Biochemist: The target is a chemotaxis protein from Methanoregula: MTDDKGHFDKGVWVKDPEAPVQKPAENKIEERLTTATKNVISAVDELAKATHALLSTEEGQKHIEKTVKETTDQVQKSFDDILSKARAEMEKAKADIKAEAKKAQLKK

The starting minibinder is: SSEEEAKKAAIRSAIRFIRRLIRPYERLIRKVERLERMVEKKLRKEPGNKIVIALLKLIRYIKRQSKRVKKFFEEMVEDLKEGLN

Co-folded model of the target and the binder:
Amino acid sequence: MTDDKGHFDKGVWVKDPEAPVQKPAENKIEERLTTATKNVISAVDELAKATHALLSTEEGQKHIEKTVKETTDQVQKSFDDILSKARAEMEKAKADIKAEAKKAQLKK
Amino acid sequence: SSEEEAKKAAIRSAIRFIRRLIRPYERLIRKVERLERMVEKKLRKEPGNKIVIALLKLIRYIKRQSKRVKKFFEEMVEDLKEGLN
């Protein structure tokens, strides 16, 4: 629906890259933040499908009601995760900056 | 000094990561604003339609939270950039 460019790599659908997608030194918070973001995008794509169905026919209203409820639960959880993890990522960035400065100081 | 250069390198790395997170939210906000307009038109034609009302409320919630997340990341980038001066 959204983008059909890509290819399979080891059983995973991979879009043709415009830049490196991921980094080798993965961070659990960074990866969870990226995953939560993908979940919101997926929920919005499903919501877009439901919106178009609602606008095209009247008989789809009960299906849309279920979709709205399920999407609400998913996005509320995902946004809560994103905001809490963004706060944690900022604290990690501050700690990394301090650690790098201390390493440089000790090398003298 | 080497301490100052290491600090700036760490700051630049953090900024690069946060900016990668901002782009999806920019695209998401545009998509959600388009959906909002479409559903608003439907609601004007059917003002008492509870399903359309619920859908619009969800769309607006997603819009608000997406903008909140984007703003939080933008503020993080600006805070980090001050450390490069």
């Amino acid at each position: 629906m959204t983008d059909d460019k890509g290819h399979f790599d080891k059983g995973v659908w991979v879009k043709d890259p415009e830049a490196p997608v991921q980094k080798p030194a993965e961070n659990k918070i960074e990866e969870r933040l990226t995953t939560a973001t993908k979940n919101v995008i997926s929920a919005v794509d499903e919501l877009a499908k439901a919106t178009h169905a609602l606008l095209s026919t009247e008989e789809g209203q009960k299906h849309i009601e279920k979709t709205v409820k399920e999407t609400t639960d998913q996005v509320q959880k995902s946004f809560d995760d994103i905001l809490s993890k963004a706060r944690a990522e900022m604290e990690k960035a501050k700690a990394d900056i301090k650690a790098e400065a201390k390493k440089a100081q000790l090398k003298k | 000094s080497s301490e100052e250069e290491a600090k700036k390198a760490a700051i630049r790395s953090a900024i690069r990561f946060i900016r990668r997170l901002i782009r999806p939210y920019e695209r998401l906000i545009r998509k959600v604003e388009r959906l909002e307009r479409m559903v608003e038109k439907k609601l004007r034609k059917e003002p008492g339609n509870k399903i359309v009302i619920a859908l619009l409320k969800l769309i607006r919630y997603i819009k608000r939270q997406s903008k909140r997340v984007k703003k939080f990341f933008e503020e993080m980038v600006e805070d980090l950039k001050e450390g490069l001066n």

Structural biologist: All the structures and changes in binding here come from computation, not measurement.

Biochemist: The first step is L58F+Y61R. Binder Leu58 sits among target Leu47, Val68, Thr71 and Thr72, and binder Tyr61 lies against target Val75 and Gln76. What happens?

Structural biologist: It ranks lower, so the starting sequence remains the working design. The variant can't be placed reliably on the target. Phenylalanine may crowd the leucine's site, while arginine puts a charge beside a nonpolar valine.

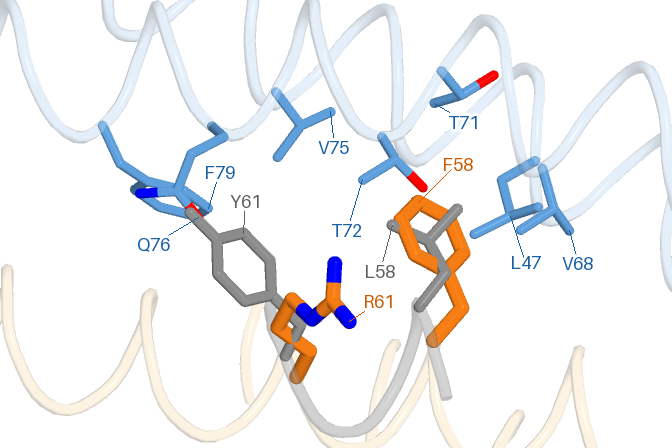
L58F+Y61R, with old side chains in gray, new ones in orange, and target residues including Leu47, Val68, Val75 and Gln76 in blue. In every panel, a dashed line is a polar contact in that particular model; a bond that most other predictions lack is treated as absent in the text.

Biochemist: What about V52A+Q65M? Binder Val52 touches target Leu54, and binder Gln65 touches target Phe79.

Structural biologist: This ranks higher and becomes the working design. Both positions keep their partners, and new contacts form elsewhere with target Val40, Ala50 and Thr51. Methionine probably suits an aromatic face better than a polar amide does, though either mutation could be responsible.

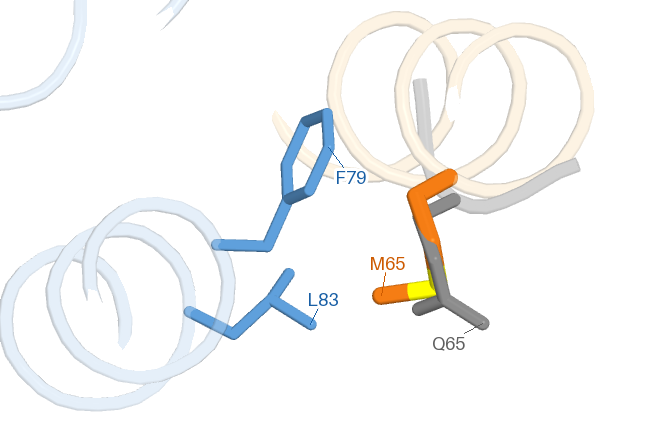
Q65M beside target Phe79 and Leu83.

Biochemist: Next is P24W+A52Y. Binder Pro24 only grazes target Thr37 and Ile41, while binder Ala52 meets target Leu54.

Structural biologist: The pair ranks lower. Tryptophan covers target Thr34, Thr37, Lys38 and Ile41, and tyrosine reaches target Leu54 and Leu55, but other contacts with target Val40 and Thr51 disappear. The large rings may prop the helices apart.

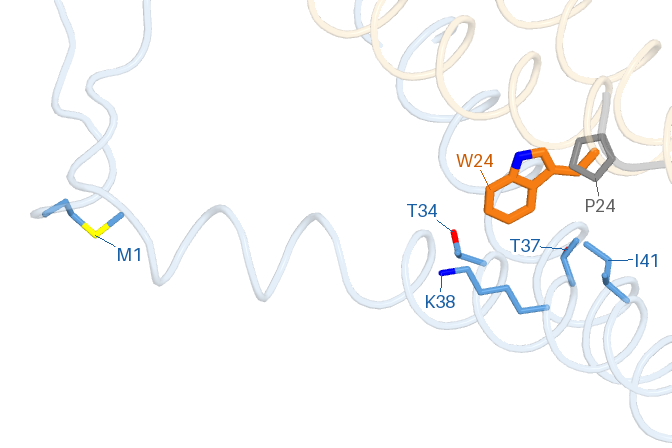
P24W near target Thr34, Thr37, Lys38 and Ile41.

Biochemist: And A6I+K31M? Binder Ala6 has no consistent partner, while binder Lys31 rests on target Val44 and forms a salt bridge with target Asp45.

Structural biologist: That ranks higher, and both mutations carry forward. Ile6 has no regular partner either, and Met31 keeps Val44 without the bridge. Binder Phe73 gains target Leu33, while some contacts with target Leu83 and Ala86 go. These changes don't readily explain the gain.

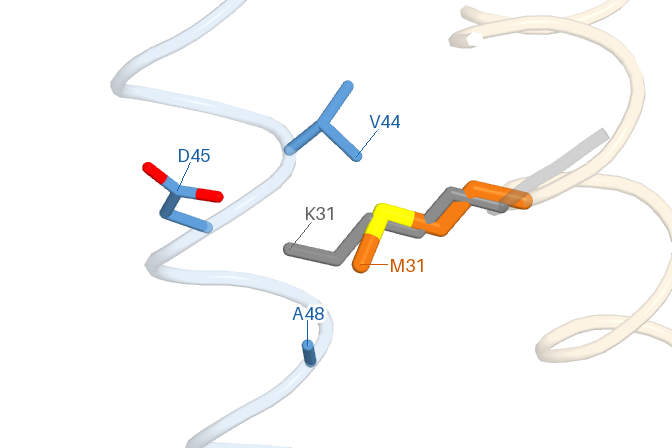
K31M with target Val44, Asp45 and Ala48.

Biochemist: In V39K+F72W, the binder's valine starts against target Thr51 and Leu54, and its phenylalanine against target Ile82, Leu83 and Arg87.

Structural biologist: It ranks far lower, with no dependable model of the complex. Lysine may bury a charge and tryptophan may be too large, but I can't separate those effects.

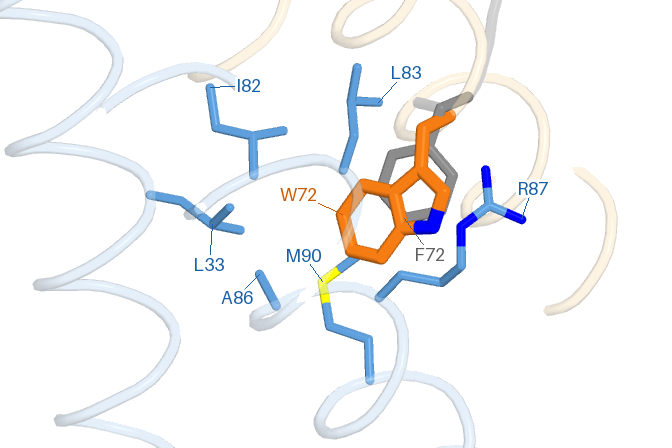
F72W laid onto the earlier design's pose, near target Ile82, Leu83, Ala86 and Arg87.

Biochemist: How does K7R+M31R fare? Binder Lys7 touches target Glu100, and binder Met31 touches target Val44.

Structural biologist: It ranks about level, so the working design stays. Arg7 has no lasting contact, while Arg31 keeps Val44 and restores the bridge to target Asp45. That bridge may add little, since water competes for exposed charges.

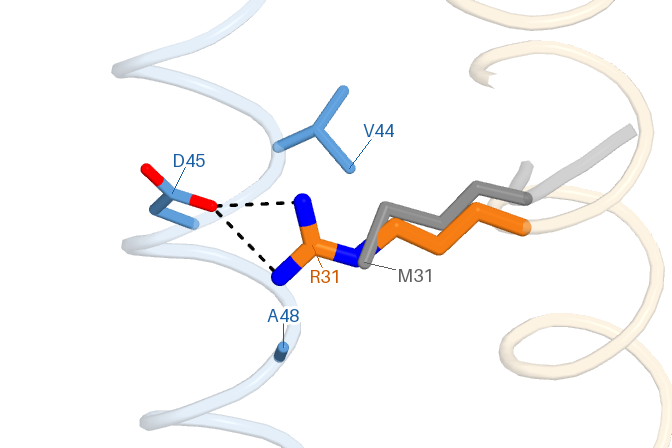
M31R alongside target Val44, Asp45 and Ala48.

Biochemist: K7R+M31K starts from those same contacts and returns lysine to binder position 31.

Structural biologist: Again the ranking is essentially unchanged, and neither mutation is kept. Arg7 now meets target Ala101, and Lys31 contacts target Val44 and bridges to Asp45. All three side chains at position 31 offer Val44 a hydrocarbon stretch, which may be enough.

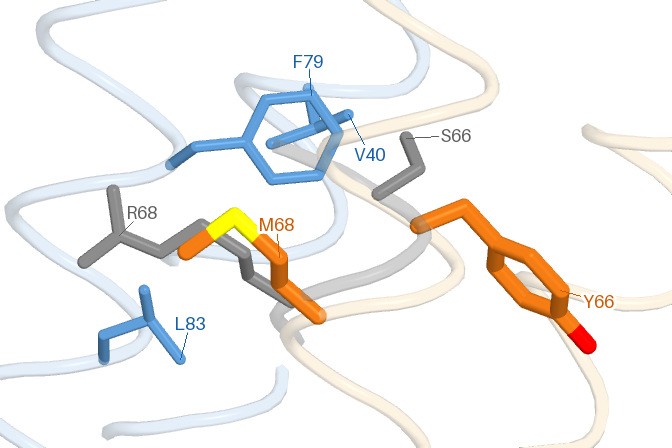
M31K next to target Val44, Asp45 and Ala48.

Biochemist: Then comes S66Y+R68M. Binder Ser66 just brushes target Val40 and Phe79, as binder Arg68 does target Leu83.

Structural biologist: This ranks far lower, and its placement is too uncertain to read contacts from. Light contact needn't mean spare room: the serine may occupy a gap too narrow for tyrosine. Losing the arginine could also matter.

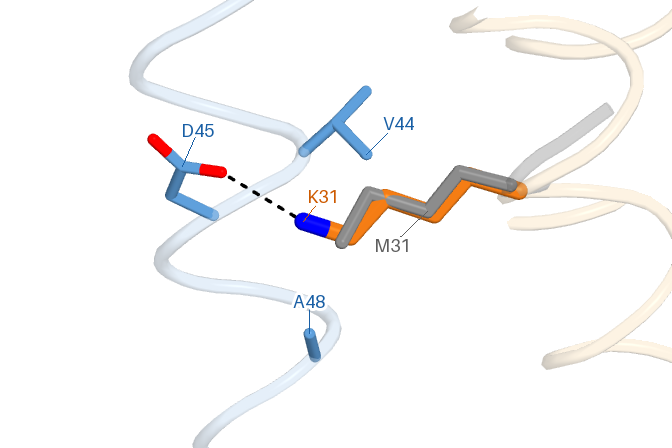
S66Y+R68M with target Val40, Phe79 and Leu83.

Biochemist: What of V69L+F73Y? Binder Val69 nestles among target Phe79, Ile82 and Leu83, and binder Phe73 meets target Leu33 and Ile82.

Structural biologist: It ranks far lower. Leu69 keeps the same neighbours, but Tyr73 moves to target Ala86, and binder Phe72 loses target Leu83. An extra carbon or hydroxyl could disturb a closely fitted nonpolar patch.

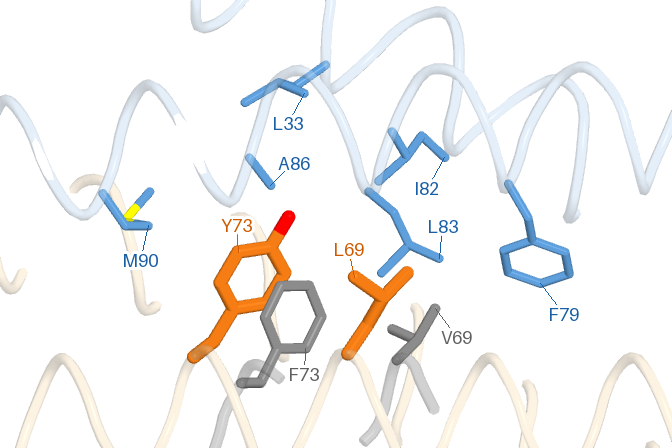
V69L+F73Y among target Leu33, Phe79, Ile82, Leu83 and Ala86.

Biochemist: Y25H+V69L changes that valine along with binder Tyr25, which lies against target Thr37 and hydrogen-bonds to it.

Structural biologist: This also ranks far lower. His25 touches Thr37 without the hydrogen bond, Leu69 keeps its partners, and binder Phe73 loses target Leu33. Both steps containing V69L drop sharply, suggesting valine fits better, although that mutation never appears alone.

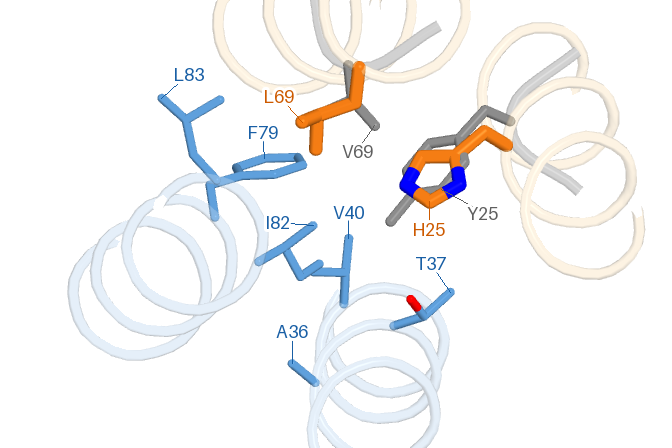
Y25H+V69L with target Thr37, Val40, Phe79, Ile82 and Leu83.

Biochemist: And P24Q+I62K? Binder Pro24 skims target Thr37 and Ile41, while binder Ile62 sits against target Leu47, Val75 and Phe79.

Structural biologist: The variant ranks far lower, and no trustworthy arrangement emerges. I suspect the lysine, because stripping water from a charge to bury it among nonpolar side chains is costly.

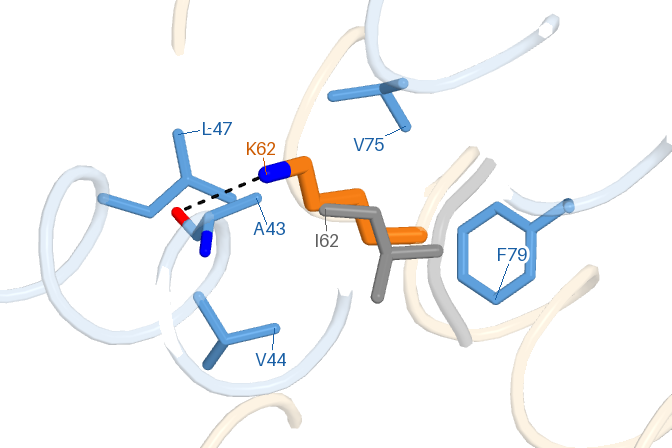
I62K amid target Val44, Leu47, Val75 and Phe79.

Biochemist: Next is I51P+F72L. Binder Ile51 contacts target Gln61, Ile64 and Glu65, and binder Phe72 contacts target Ile82, Leu83 and Arg87.

Structural biologist: It ranks higher, making it the working design. Pro51 retains Ile64, and Leu72 retains Ile82 and Leu83. Binder Asn49 gains a hydrogen bond to target Gln61, and binder Met76 reaches target Ala86. Proline is often tolerated near a helix's start, as here in the second helix, and leucine may fit more easily than a ring. Either could drive the gain.

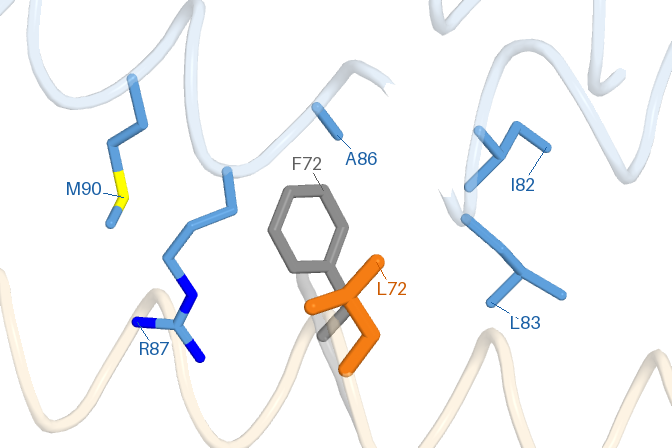
F72L beside target Ile82, Leu83, Ala86 and Arg87.

Biochemist: What does L35A+L58N do? Binder Leu35 covers target Leu47, Ala48 and Thr51, and binder Leu58 still meets target Leu47, Val68, Thr71 and Thr72.

Structural biologist: The design ranks lower. Ala35 keeps only Thr51, while Asn58 touches Val68 and hydrogen-bonds to Thr71 and Thr72. Both lose target Leu47, and the polar bonds apparently don't repay the lost hydrophobic contact.

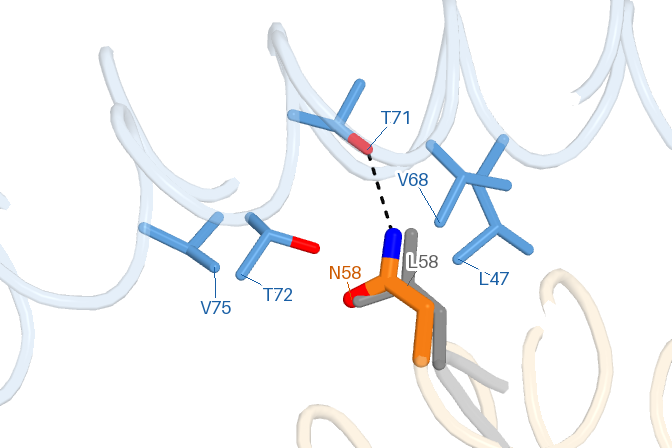
L58N with target Leu47, Val68, Thr71 and Thr72.

Biochemist: K7M+L58Y replaces the same leucine, plus binder Lys7, which now rests on target Ile97.

Structural biologist: That ranks lower too. Met7 stays on Ile97, and Tyr58 keeps the leucine's partners while adding hydrogen bonds to target Thr71 and Thr72. However, binder Asn49 loses its hydrogen bond, and binder Leu55 trades target Ala50 and Val68 for Ile64. The ring may displace its neighbours.

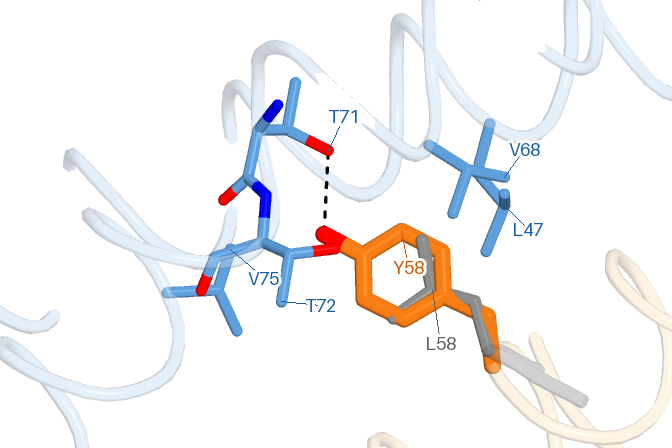
L58Y against target Leu47, Val68, Thr71 and Thr72.

Biochemist: How about I62A+M65F? Binder Ile62 and Met65 share target Phe79, and the isoleucine also touches target Leu47 and Val75.

Structural biologist: It ranks far lower, and the binder shifts on the target. Ala62 keeps only Phe79, while Phe65 moves to target Val40, Leu83 and Arg87. Removing bulk at one turn and adding it at the next probably spoils how the helices interlock.

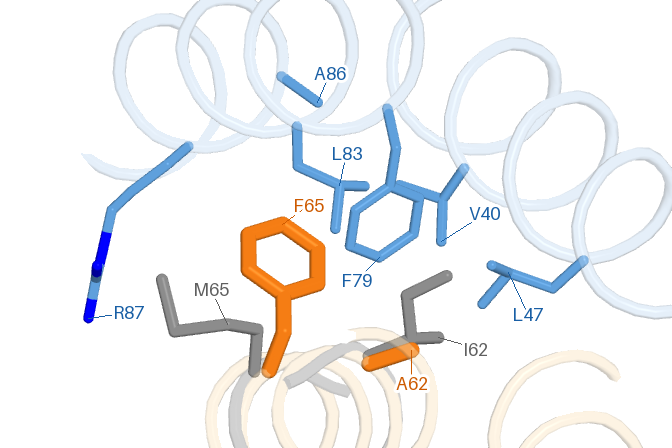
I62A+M65F, with the old binder laid onto the new pose, near target Val40, Phe79, Leu83 and Arg87.

Biochemist: In A52E+L58M, the binder's alanine starts on target Leu54, and its leucine among target Leu47, Val68, Thr71 and Thr72.

Structural biologist: Together they rank far lower. Glu52 keeps Leu54 and hydrogen-bonds to target Gln61, but Met58 retains only Leu47 and Thr72, and binder Val39 loses target Thr51 and Leu54. Glutamate may intrude on a nonpolar corner, and methionine may fill the site less well than branched leucine.

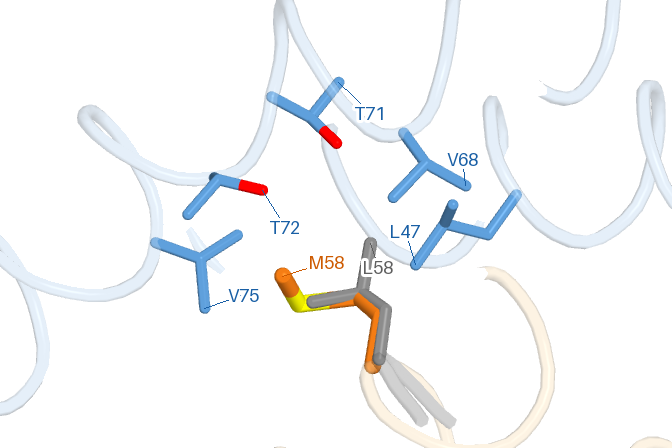
L58M near target Leu47, Val68, Thr71 and Thr72.

Biochemist: And N49T+Y61L? Asn49, in the binder's loop, hydrogen-bonds to target Gln61, and binder Tyr61 spans target Val75, Gln76 and Phe79.

Structural biologist: This step ranks lower. Thr49 loses the bond and scarcely reaches target Leu54, while Leu61 keeps only Gln76. Either loss could account for it.

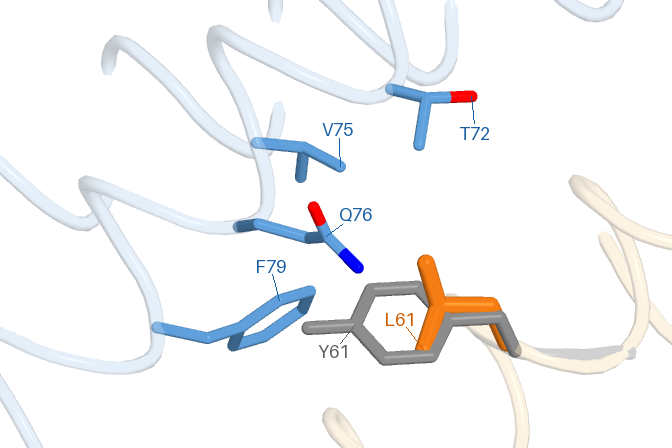
Y61L beside target Val75, Gln76 and Phe79.

Biochemist: What about A10Y+M76W? Binder Ala10 touches target Ile97, and binder Met76 touches target Ala86 and Met90.

Structural biologist: It ranks about the same and isn't kept. Tyr10 has no stable partner, while Trp76 adds target Leu33 and Glu89 to the methionine's contacts. A loss and a gain may cancel, or neither may matter much.

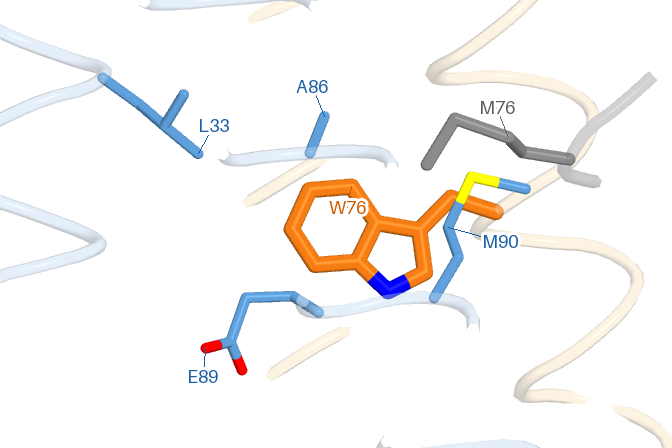
M76W with target Leu33, Ala86, Glu89 and Met90.

Biochemist: Which design comes out best overall?

Structural biologist: The one carrying A6I+K31M+I51P+A52 in place of valine, together with Q65M+F72L. It ranks far higher than the start, with a confidently predicted interface: SSEEEIKKAAIRSAIRFIRRLIRPYERLIRMVERLERMVEKKLRKEPGNKPAIALLKLIRYIKRMSKRVKKLFEEMVEDLKEGLN

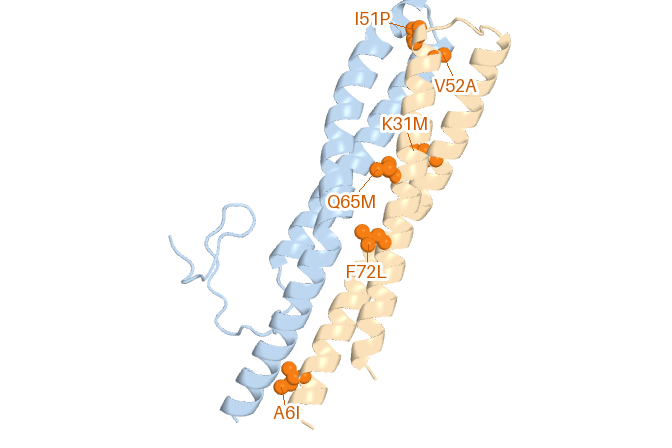
The whole final complex, with the target in pale blue, the binder in pale orange, and side chains that differ from the start as orange spheres.

Biochemist: So what does this target want from a binder?

Structural biologist: The predictions favor a long, closely fitted hydrophobic face. On the binder's first helix, Leu28, Leu35 and Val39 follow the target from Val40 to Leu54. On the second, Leu58 and Ile62 meet target Leu47, while Met65, Val69 and Leu72 cover the patch around target Phe79, Ile82 and Leu83. Medium-sized nonpolar side chains suit these sites, alongside a small residue at binder position 52 and an aromatic ring at 61. The favored design also keeps hydrogen bonds from binder Tyr25 and Asn49 to target Thr37 and Gln61, whereas binder position 31 appears to accept methionine, lysine or arginine.

Because the mutations come in pairs, individual preferences remain inferences. Still, the predictions argue against charges at binder positions 39, 52 and 62, extra bulk at 58, 66, 69 and 72, and trimming 35 or 62 to alanine. They favor preserving the nonpolar fit over adding hydrogen bonds at its expense.